# A minibinder against the ATP synthase epsilon chain

An aspartate on a target loop, within reach of two positively charged binder side chains, marks this largely hydrophobic site. The target is the ATP synthase epsilon chain of Proteiniclasticum sp. QWL-01, and the binder has 63 residues. All structures and effects described here come from computational prediction and may not reflect actual binding.

Target sequence: MHLKIVTMEQTLWDEEILSIQAESPTGQFVILSHHAPLIAMTIPSPTVLTLADRQKKILYTGDGILRVLNNEVIFITDQAEWKEALDATGIRAQLATVERELTSPGAPTHLKEEKIRLTAQLKTALLPE

Starting binder: MIYVRVQYEENGKEKYQDFESEEKNYIRAIIDAFKEMQEKGIKPIGAHRSEDKEIIKMLKSVF

Folding the sequences together gives this model.
Amino acid sequence: MHLKIVTMEQTLWDEEILSIQAESPTGQFVILSHHAPLIAMTIPSPTVLTLADRQKKILYTGDGILRVLNNEVIFITDQAEWKEALDATGIRAQLATVERELTSPGAPTHLKEEKIRLTAQLKTALLPE
Amino acid sequence: MIYVRVQYEENGKEKYQDFESEEKNYIRAIIDAFKEMQEKGIKPIGAHRSEDKEIIKMLKSVF
């Protein structure tokens, strides 16, 4: 099954895979070869690729849209980062700051989105393998 | 300006809704349009984008 993962800045992946695991607002899902046609919204979450040699590659993906058609998967997302590039210590510090600010009266609304992003990035950084 | 046409199905017929976005990131513009459709209870089946309003009427699906 061919997968392409695209952000505005770059193409992060453009190769064959065995499977992709992603998350929609209604839960996690897995796409395997010869999956029926699908368009799904994704939320900030870990994304897991299983390669032909059964190795896994793990990345953070933000909000996105994943299309399956004719054994091809196109995943467009507003932000993506490989697990190995995520700084868990830095993310924990940022998350602690955002959580502290959210307890204050008049907290800016963008902080809820930042908390969601940082939480998903931290989860991605800490996934085994 | 980015123009987004979101396609959907209603009563077995393909329909569309057009959006305008000041976003520079066309992926964000498409995501925001899909979110708006889902908030209305409408499931998108595809999208097109263009920086030219007239061209969007003639584009094939990006998906």

The aspartate is target Asp63. From the binder's first helix, Lys35 forms a salt bridge with it, and Arg28 pairs with both it and target Asp78. Binder Ile27, Ile31 and Phe34 lie across target strands carrying Val6, Met41, Ile65 and Ile76, while binder Phe63 sits in a loop beside target Arg67. All substitutions are in the binder, and each mutant is built from and compared with the best design so far.

## The binding helix and its surroundings

R28K with Q38A gives a predicted loss. These helix positions originally supply the salt bridges to target Asp63 and Asp78 and packing against target Met41, and the mutant cannot be placed reliably. Lysine keeps the charge but lacks arginine's broad guanidinium group, which may be needed to span both aspartates.

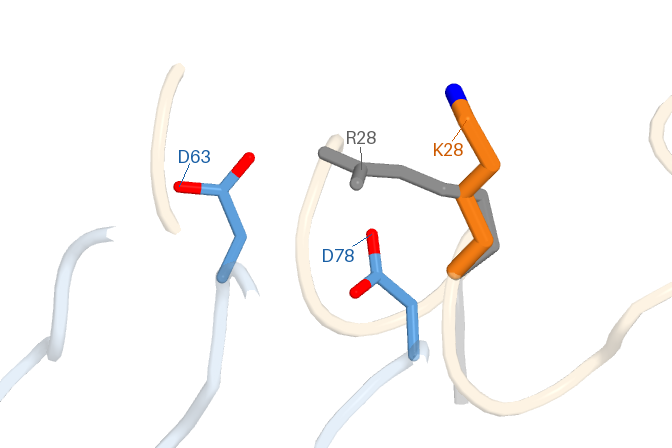
R28K near target Asp63 and Asp78, with the old side chain gray, the new one orange and target residues blue. Each close-up shows one of several predicted models, with close polar atoms joined by dashes; only those that persist from model to model count as bonds in the text.

With E14I and H48W, predicted affinity falls. Neither original strand residue touches the target consistently, yet the mutant's position becomes uncertain. The contacts do not explain this result.

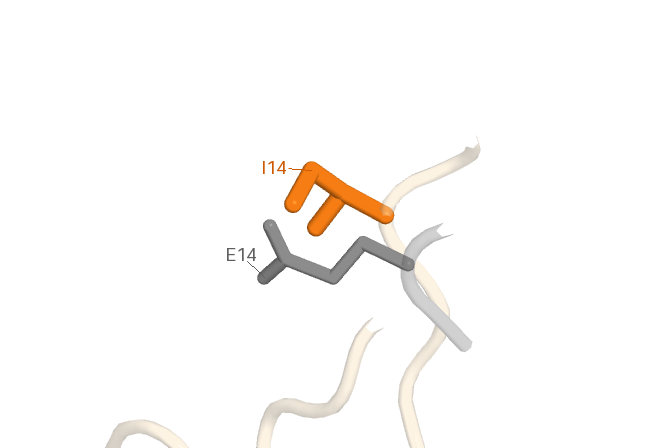
E14I, with no target residue close enough to draw.

The mutant carrying Y26E, P44K and F63K is less likely to bind, by the model, and has no dependable docked structure. Previously, helix residue Tyr26 rests on target Met8, loop residue Pro44 grazes target Ile39, and Phe63 contacts target Ile65, Arg67 and Ile76. Charged replacements probably suit these mostly nonpolar partners poorly.

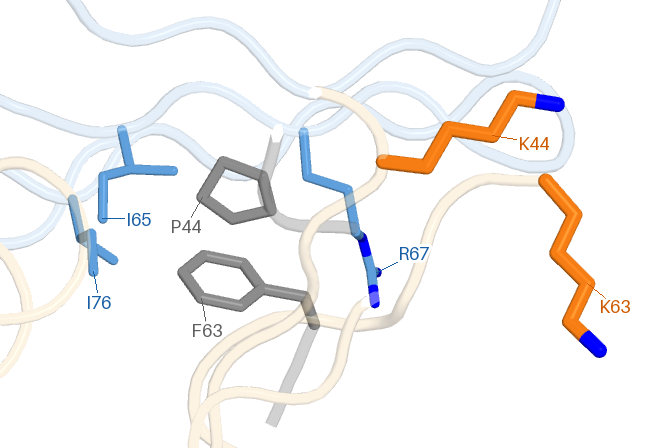
F63K and P44K overlaid on the earlier pose, with target Ile65, Arg67 and Ile76.

I45T, R49W and M58N together give a large predicted gain and are carried forward. In the third strand, Thr45 brushes target Ile39 as isoleucine did, while strand position 49 and loop position 58 make no lasting contact before or after. Binder Phe63 loses its hydrogen bond to the Arg67 backbone and now meets target Ile74 instead of Ile76. These contacts leave the gain unexplained, and an effect on the binder's own fold is possible.

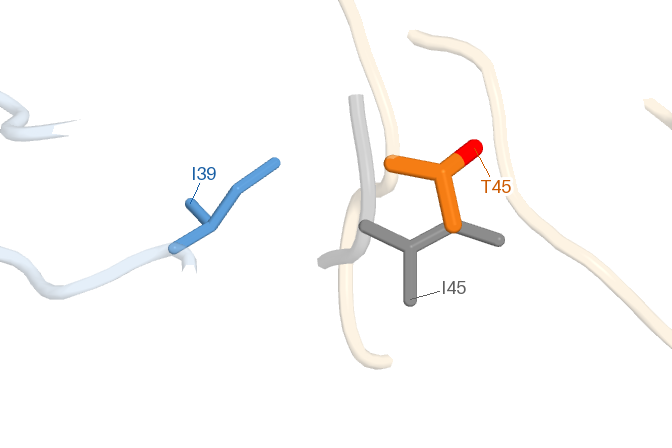
I45T beside target Ile39.

## The target's aspartates and neighboring strands

Predicted affinity falls sharply with K24I and R28Y. The model no longer settles on a placement. Loop residue Lys24 only skims target Met8, so the likelier cause is that neutral tyrosine cannot replace Arg28's salt bridges.

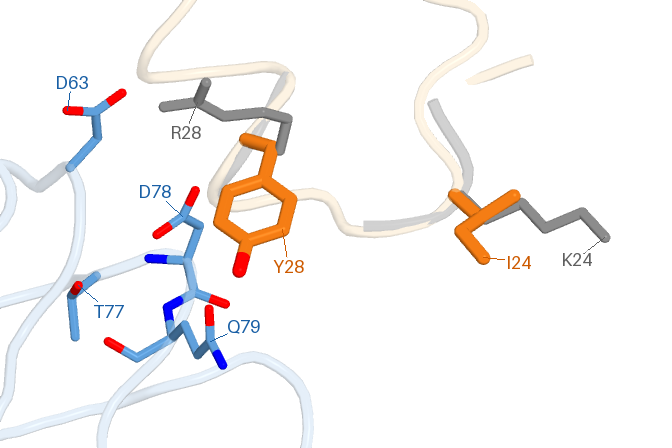
R28Y and K24I overlaid on the earlier pose, with target Asp63, Thr77, Asp78 and Gln79.

I31L, Q38V and F63L produce a large predicted loss. Leu31 keeps isoleucine's contacts with target Asp63, Gly64 and Ile65 and adds Asp78, Val38 largely withdraws from Met41, and Leu63 trades Ile74 for Ile76. Binder Phe34 gains target Ile39, but Lys35 loses its salt bridge and Ile27 leaves target Val6. The new shapes may shift the helix enough to disturb its other contacts.

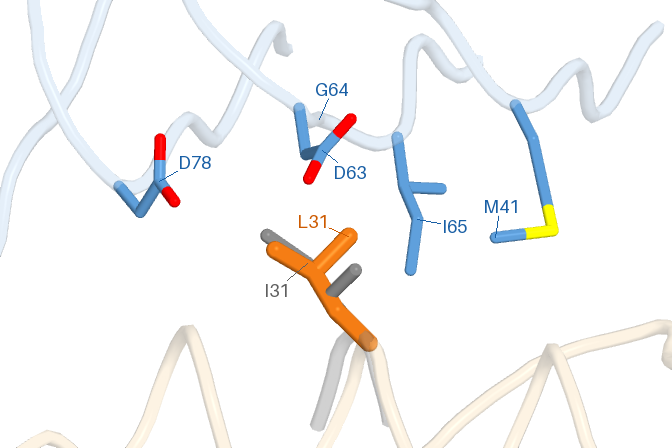
I31L among target Met41, Asp63, Gly64, Ile65 and Asp78.

Combining Y26W and R28N makes the binder far less likely to bind, by the model. No reliable complex emerges. Tryptophan enlarges the ring that lay on target Met8, while asparagine is uncharged and probably too short to reach both aspartates.

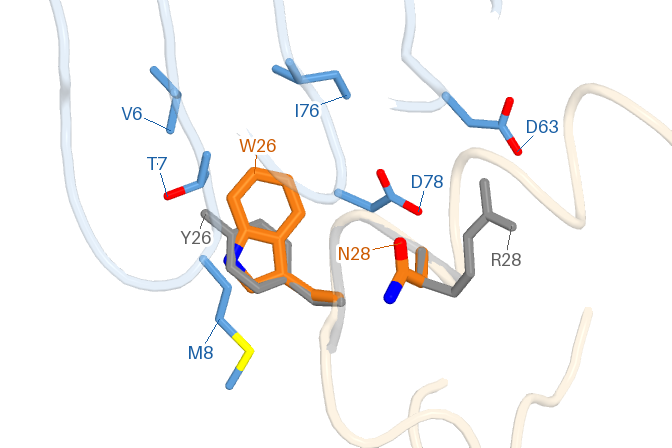
Y26W and R28N overlaid on the earlier pose, with target residues including Met8, Asp63 and Asp78.

With Q38A and E54D, predicted affinity rises, and both substitutions are kept. Alanine retains only a trace of glutamine's packing on target Met41, loop position 54 still has no regular partner, and binder Val62 loosens against target Ile76. No new contact accounts for the gain. Because Q38A is tolerated here, R28K becomes the stronger suspect in the first mutant.

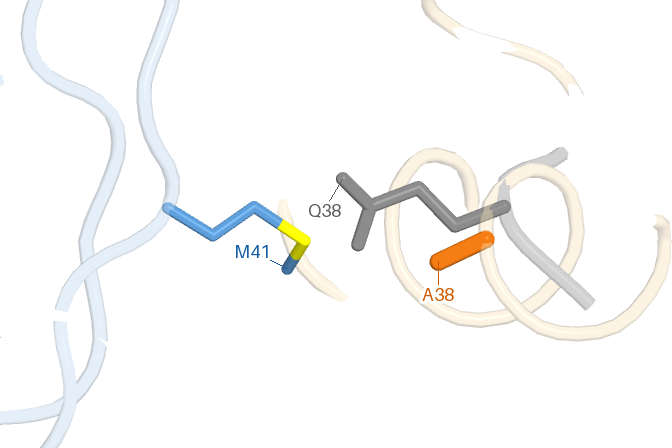
Q38A beside target Met41.

## The terminal loop and the helix face

V62T with F63L brings a large predicted loss. Val62 had lightly touched target Ile76, and Phe63 had covered Ile65, Arg67 and Ile74, but neither replacement holds a contact. Binder Ile27 and Ile30 gain packing on target Met8 and Ile65, respectively. The smaller leucine and polar threonine may offer too little nonpolar surface to hold the loop down.

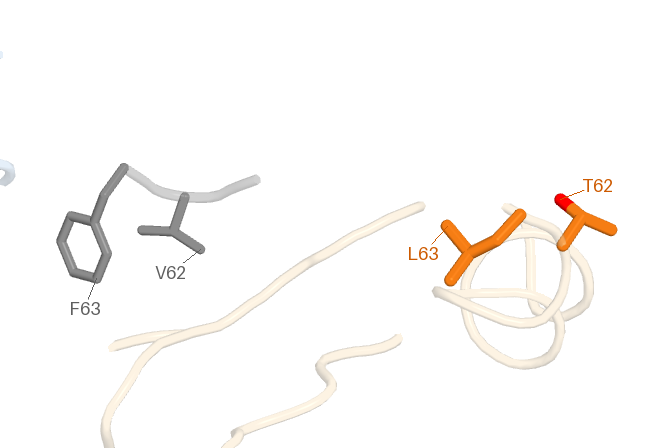
F63L and V62T, with the old binder overlaid on the new pose and no target residue close enough to draw.

Y26M and K35Y lower predicted affinity. Met26 still lies against target Met8, and Tyr35 keeps the Met41 contact, but a hydrogen bond and packing replace the salt bridge to Asp63. Binder Ile27 also exchanges target Val6 and Ile76 for Met8. A neutral donor may be a weaker partner for the aspartate than lysine is.

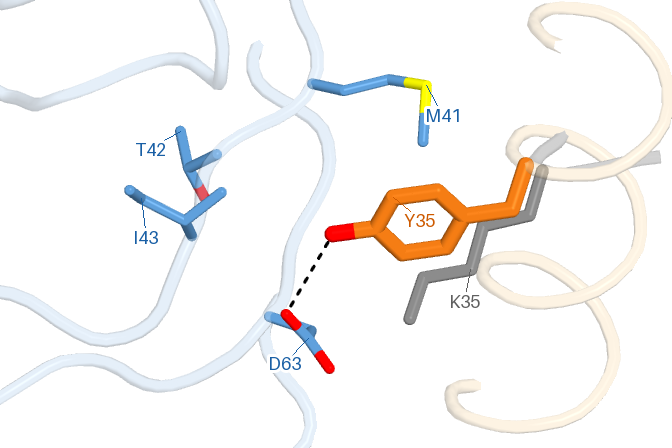
K35Y with target Met41, Thr42, Ile43 and Asp63.

For F34I with V62W, the predicted loss is large. Ile34 reaches target Ile65 but not Met41, whereas phenylalanine spans both, and Trp62 contacts target Val6 instead of grazing Ile76. Binder Ile31 loses target Ile65, and the Lys35 salt bridge breaks. Either the smaller helix residue or the bulkier loop residue could unseat the helix.

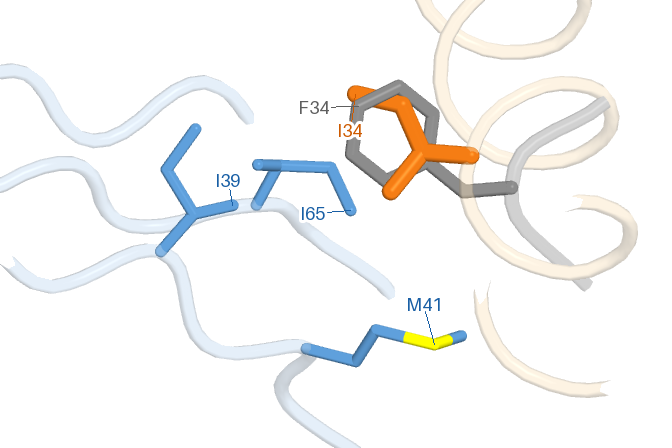
F34I near target Ile39, Met41 and Ile65.

I31V and K35L send predicted affinity steeply down. Val31 keeps the same target partners as isoleucine, and Leu35 still meets Met41 but cannot pair with Asp63. Binder Ile27 also loses target Val6. The result suggests that position 35 needs lysine's charge as well as its hydrocarbon stem, although the smaller Val31 may contribute.

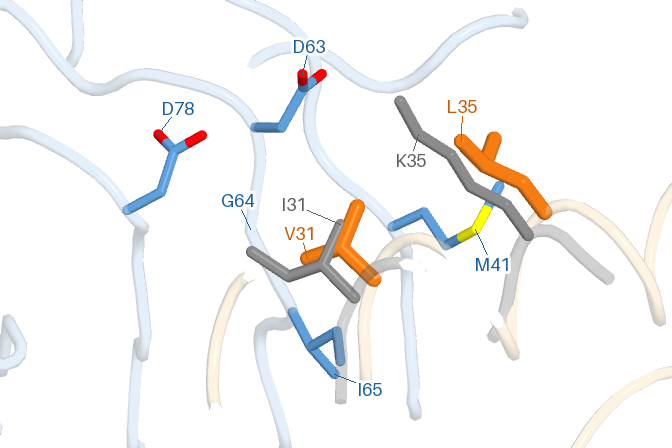
I31V and K35L with target Met41, Asp63, Gly64, Ile65 and Asp78.

A mutant with I27V, R28K and P44I is much less likely to bind, by the model. Val27 keeps target Ile76 and Thr77 but gives up Val6 and Thr7 for Met8, and Lys28 holds neither aspartate. Position 44 still just brushes target Ile39, while binder Ile31 extends to target Thr77 and Asp78. Positive charge alone appears insufficient at position 28.

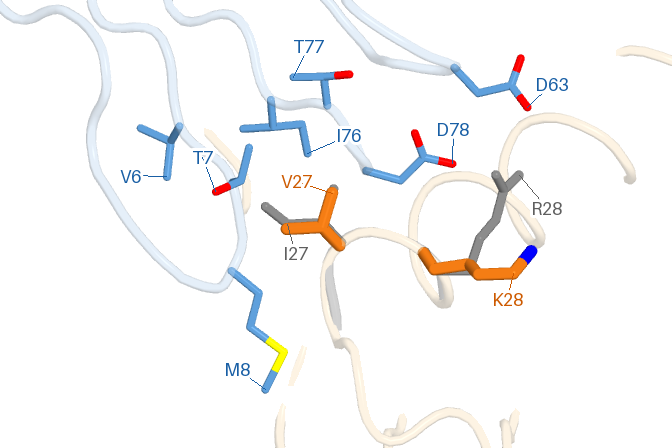
I27V and R28K with target residues including Val6, Asp63, Ile76 and Asp78.

R28N, F34L and F63Y also give a large predicted loss. The binder's placement is uncertain, so the new contacts cannot be read. The substitutions remove the charge facing the aspartates, shrink the side chain over target Met41 and Ile65, and add a hydroxyl to the ring near Ile74. Any of these could contribute.

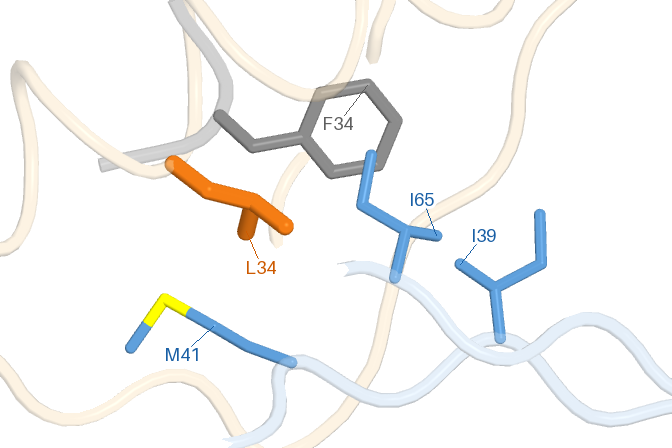
F34L near target Ile39, Met41 and Ile65.

## The ends and flanks of the helix

With N25F and F34W, predicted affinity drops substantially. Loop position 25 still contacts target Met8, and Trp34 adds Ile39 to phenylalanine's partners. Binder Ile27 gains Met8 and Ile31 gains Thr77 and Asp78, but the binder loses Tyr26 on Met8, Ile27 on Ile76, and the Arg28 bridge to Asp63. The larger rings may displace the helix at a cost that added packing does not repay.

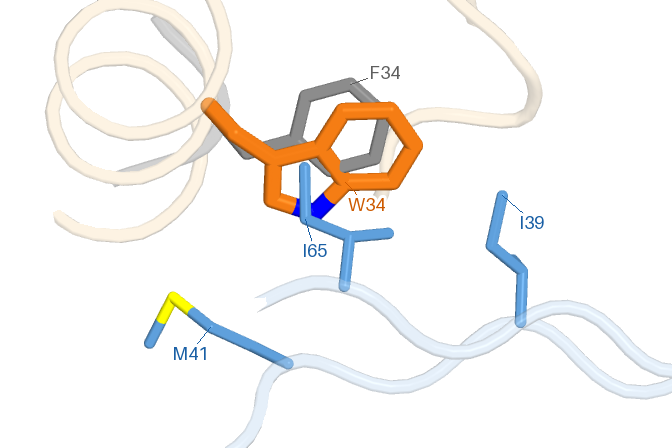
F34W against target Ile39, Met41 and Ile65.

The combination of N25R, P44W and G46W yields a large predicted loss. Asn25 had rested on target Met8, while Pro44 and strand residue Gly46 had only grazed target Ile39. The mutant has no well-defined position on the target. Two tryptophans may crowd this edge or strain the binder's fold.

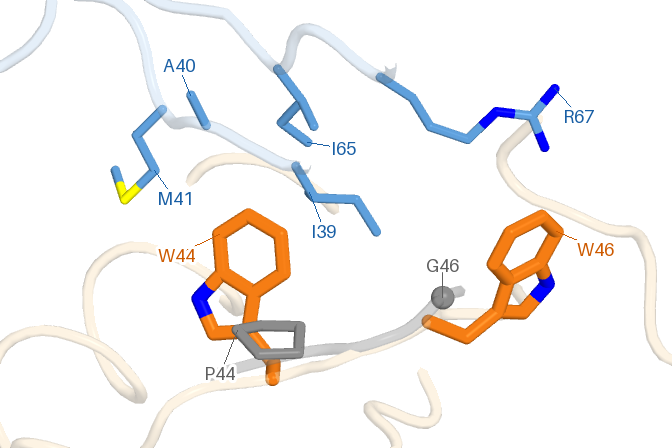
P44W and G46W near target residues including Ile39, Met41 and Ile65.

I27T with R28K leaves the binder far less likely to bind, by the model, and without a trustworthy placement. Threonine puts a hydroxyl where isoleucine covered target Val6, Thr7, Ile76 and Thr77. Lysine again replaces the arginine between the aspartates, so hydrophobic packing and charge pairing may both suffer.

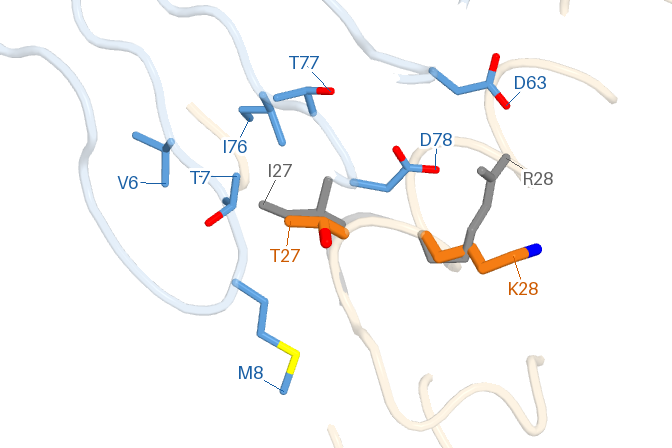
I27T and R28K with target residues including Val6, Asp63, Ile76 and Asp78.

I30V and I55P give a predicted gain and are retained. Helix position 30 remains in light contact with target Ile65 and Ile76, and loop position 55 still has no consistent partner. Binder Asn25 gains a hydrogen bond to the target Met8 backbone, Ile27 takes over from Tyr26 on Met8, and Ile31 reaches target Thr77. A smaller side chain or a stiffer loop may let the helix settle more favorably.

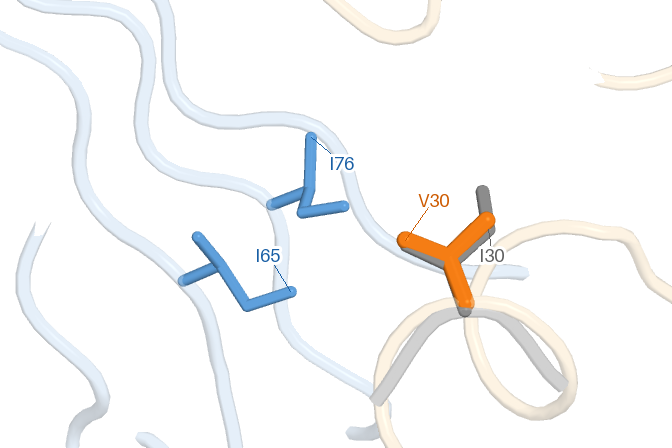
I30V beside target Ile65 and Ile76.

## The complete interface

This mutant is the best design overall, with a confidently modelled interface and a large predicted gain over the start. It carries I30V, Q38A, I45T, R49W, E54D, I55P and M58N, all at positions that end with little or no target contact.

Final binder: MIYVRVQYEENGKEKYQDFESEEKNYIRAVIDAFKEMAEKGIKPTGAHWSEDKDPIKNLKSVF

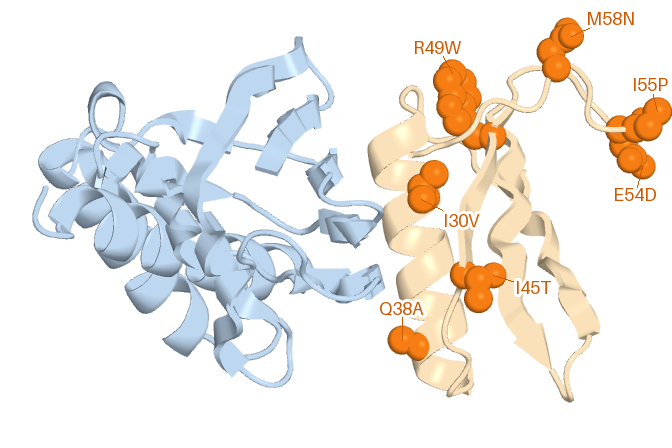
The final complex, with the target pale blue, the binder pale orange and side chains that differ from the start as orange spheres.

The predictions favor a helix that covers the target's hydrophobic strands while pairing with its aspartates. On the binder, this means arginine at 28 for target Asp63 and Asp78, and lysine at 35 for Asp63 and Met41. Branched, nonpolar isoleucine suits position 27, over target Val6, Met8 and Ile76, and position 31, over Gly64 and Ile65. Phenylalanine suits position 34, across target Met41 and Ile65, and position 63, against Ile65, Arg67 and Ile74. Asparagine at 25 supplies a hydrogen bond to the target Met8 backbone.

The predictions disfavor replacing Arg28, even with lysine, removing the charge at 35, resizing the main hydrophobic side chains or making them polar, and adding bulk near target Ile39. Smaller residues are accommodated at the peripheral positions 30, 38 and 45. Because every mutant combines substitutions, these preferences are inferred from recurring patterns rather than isolated effects.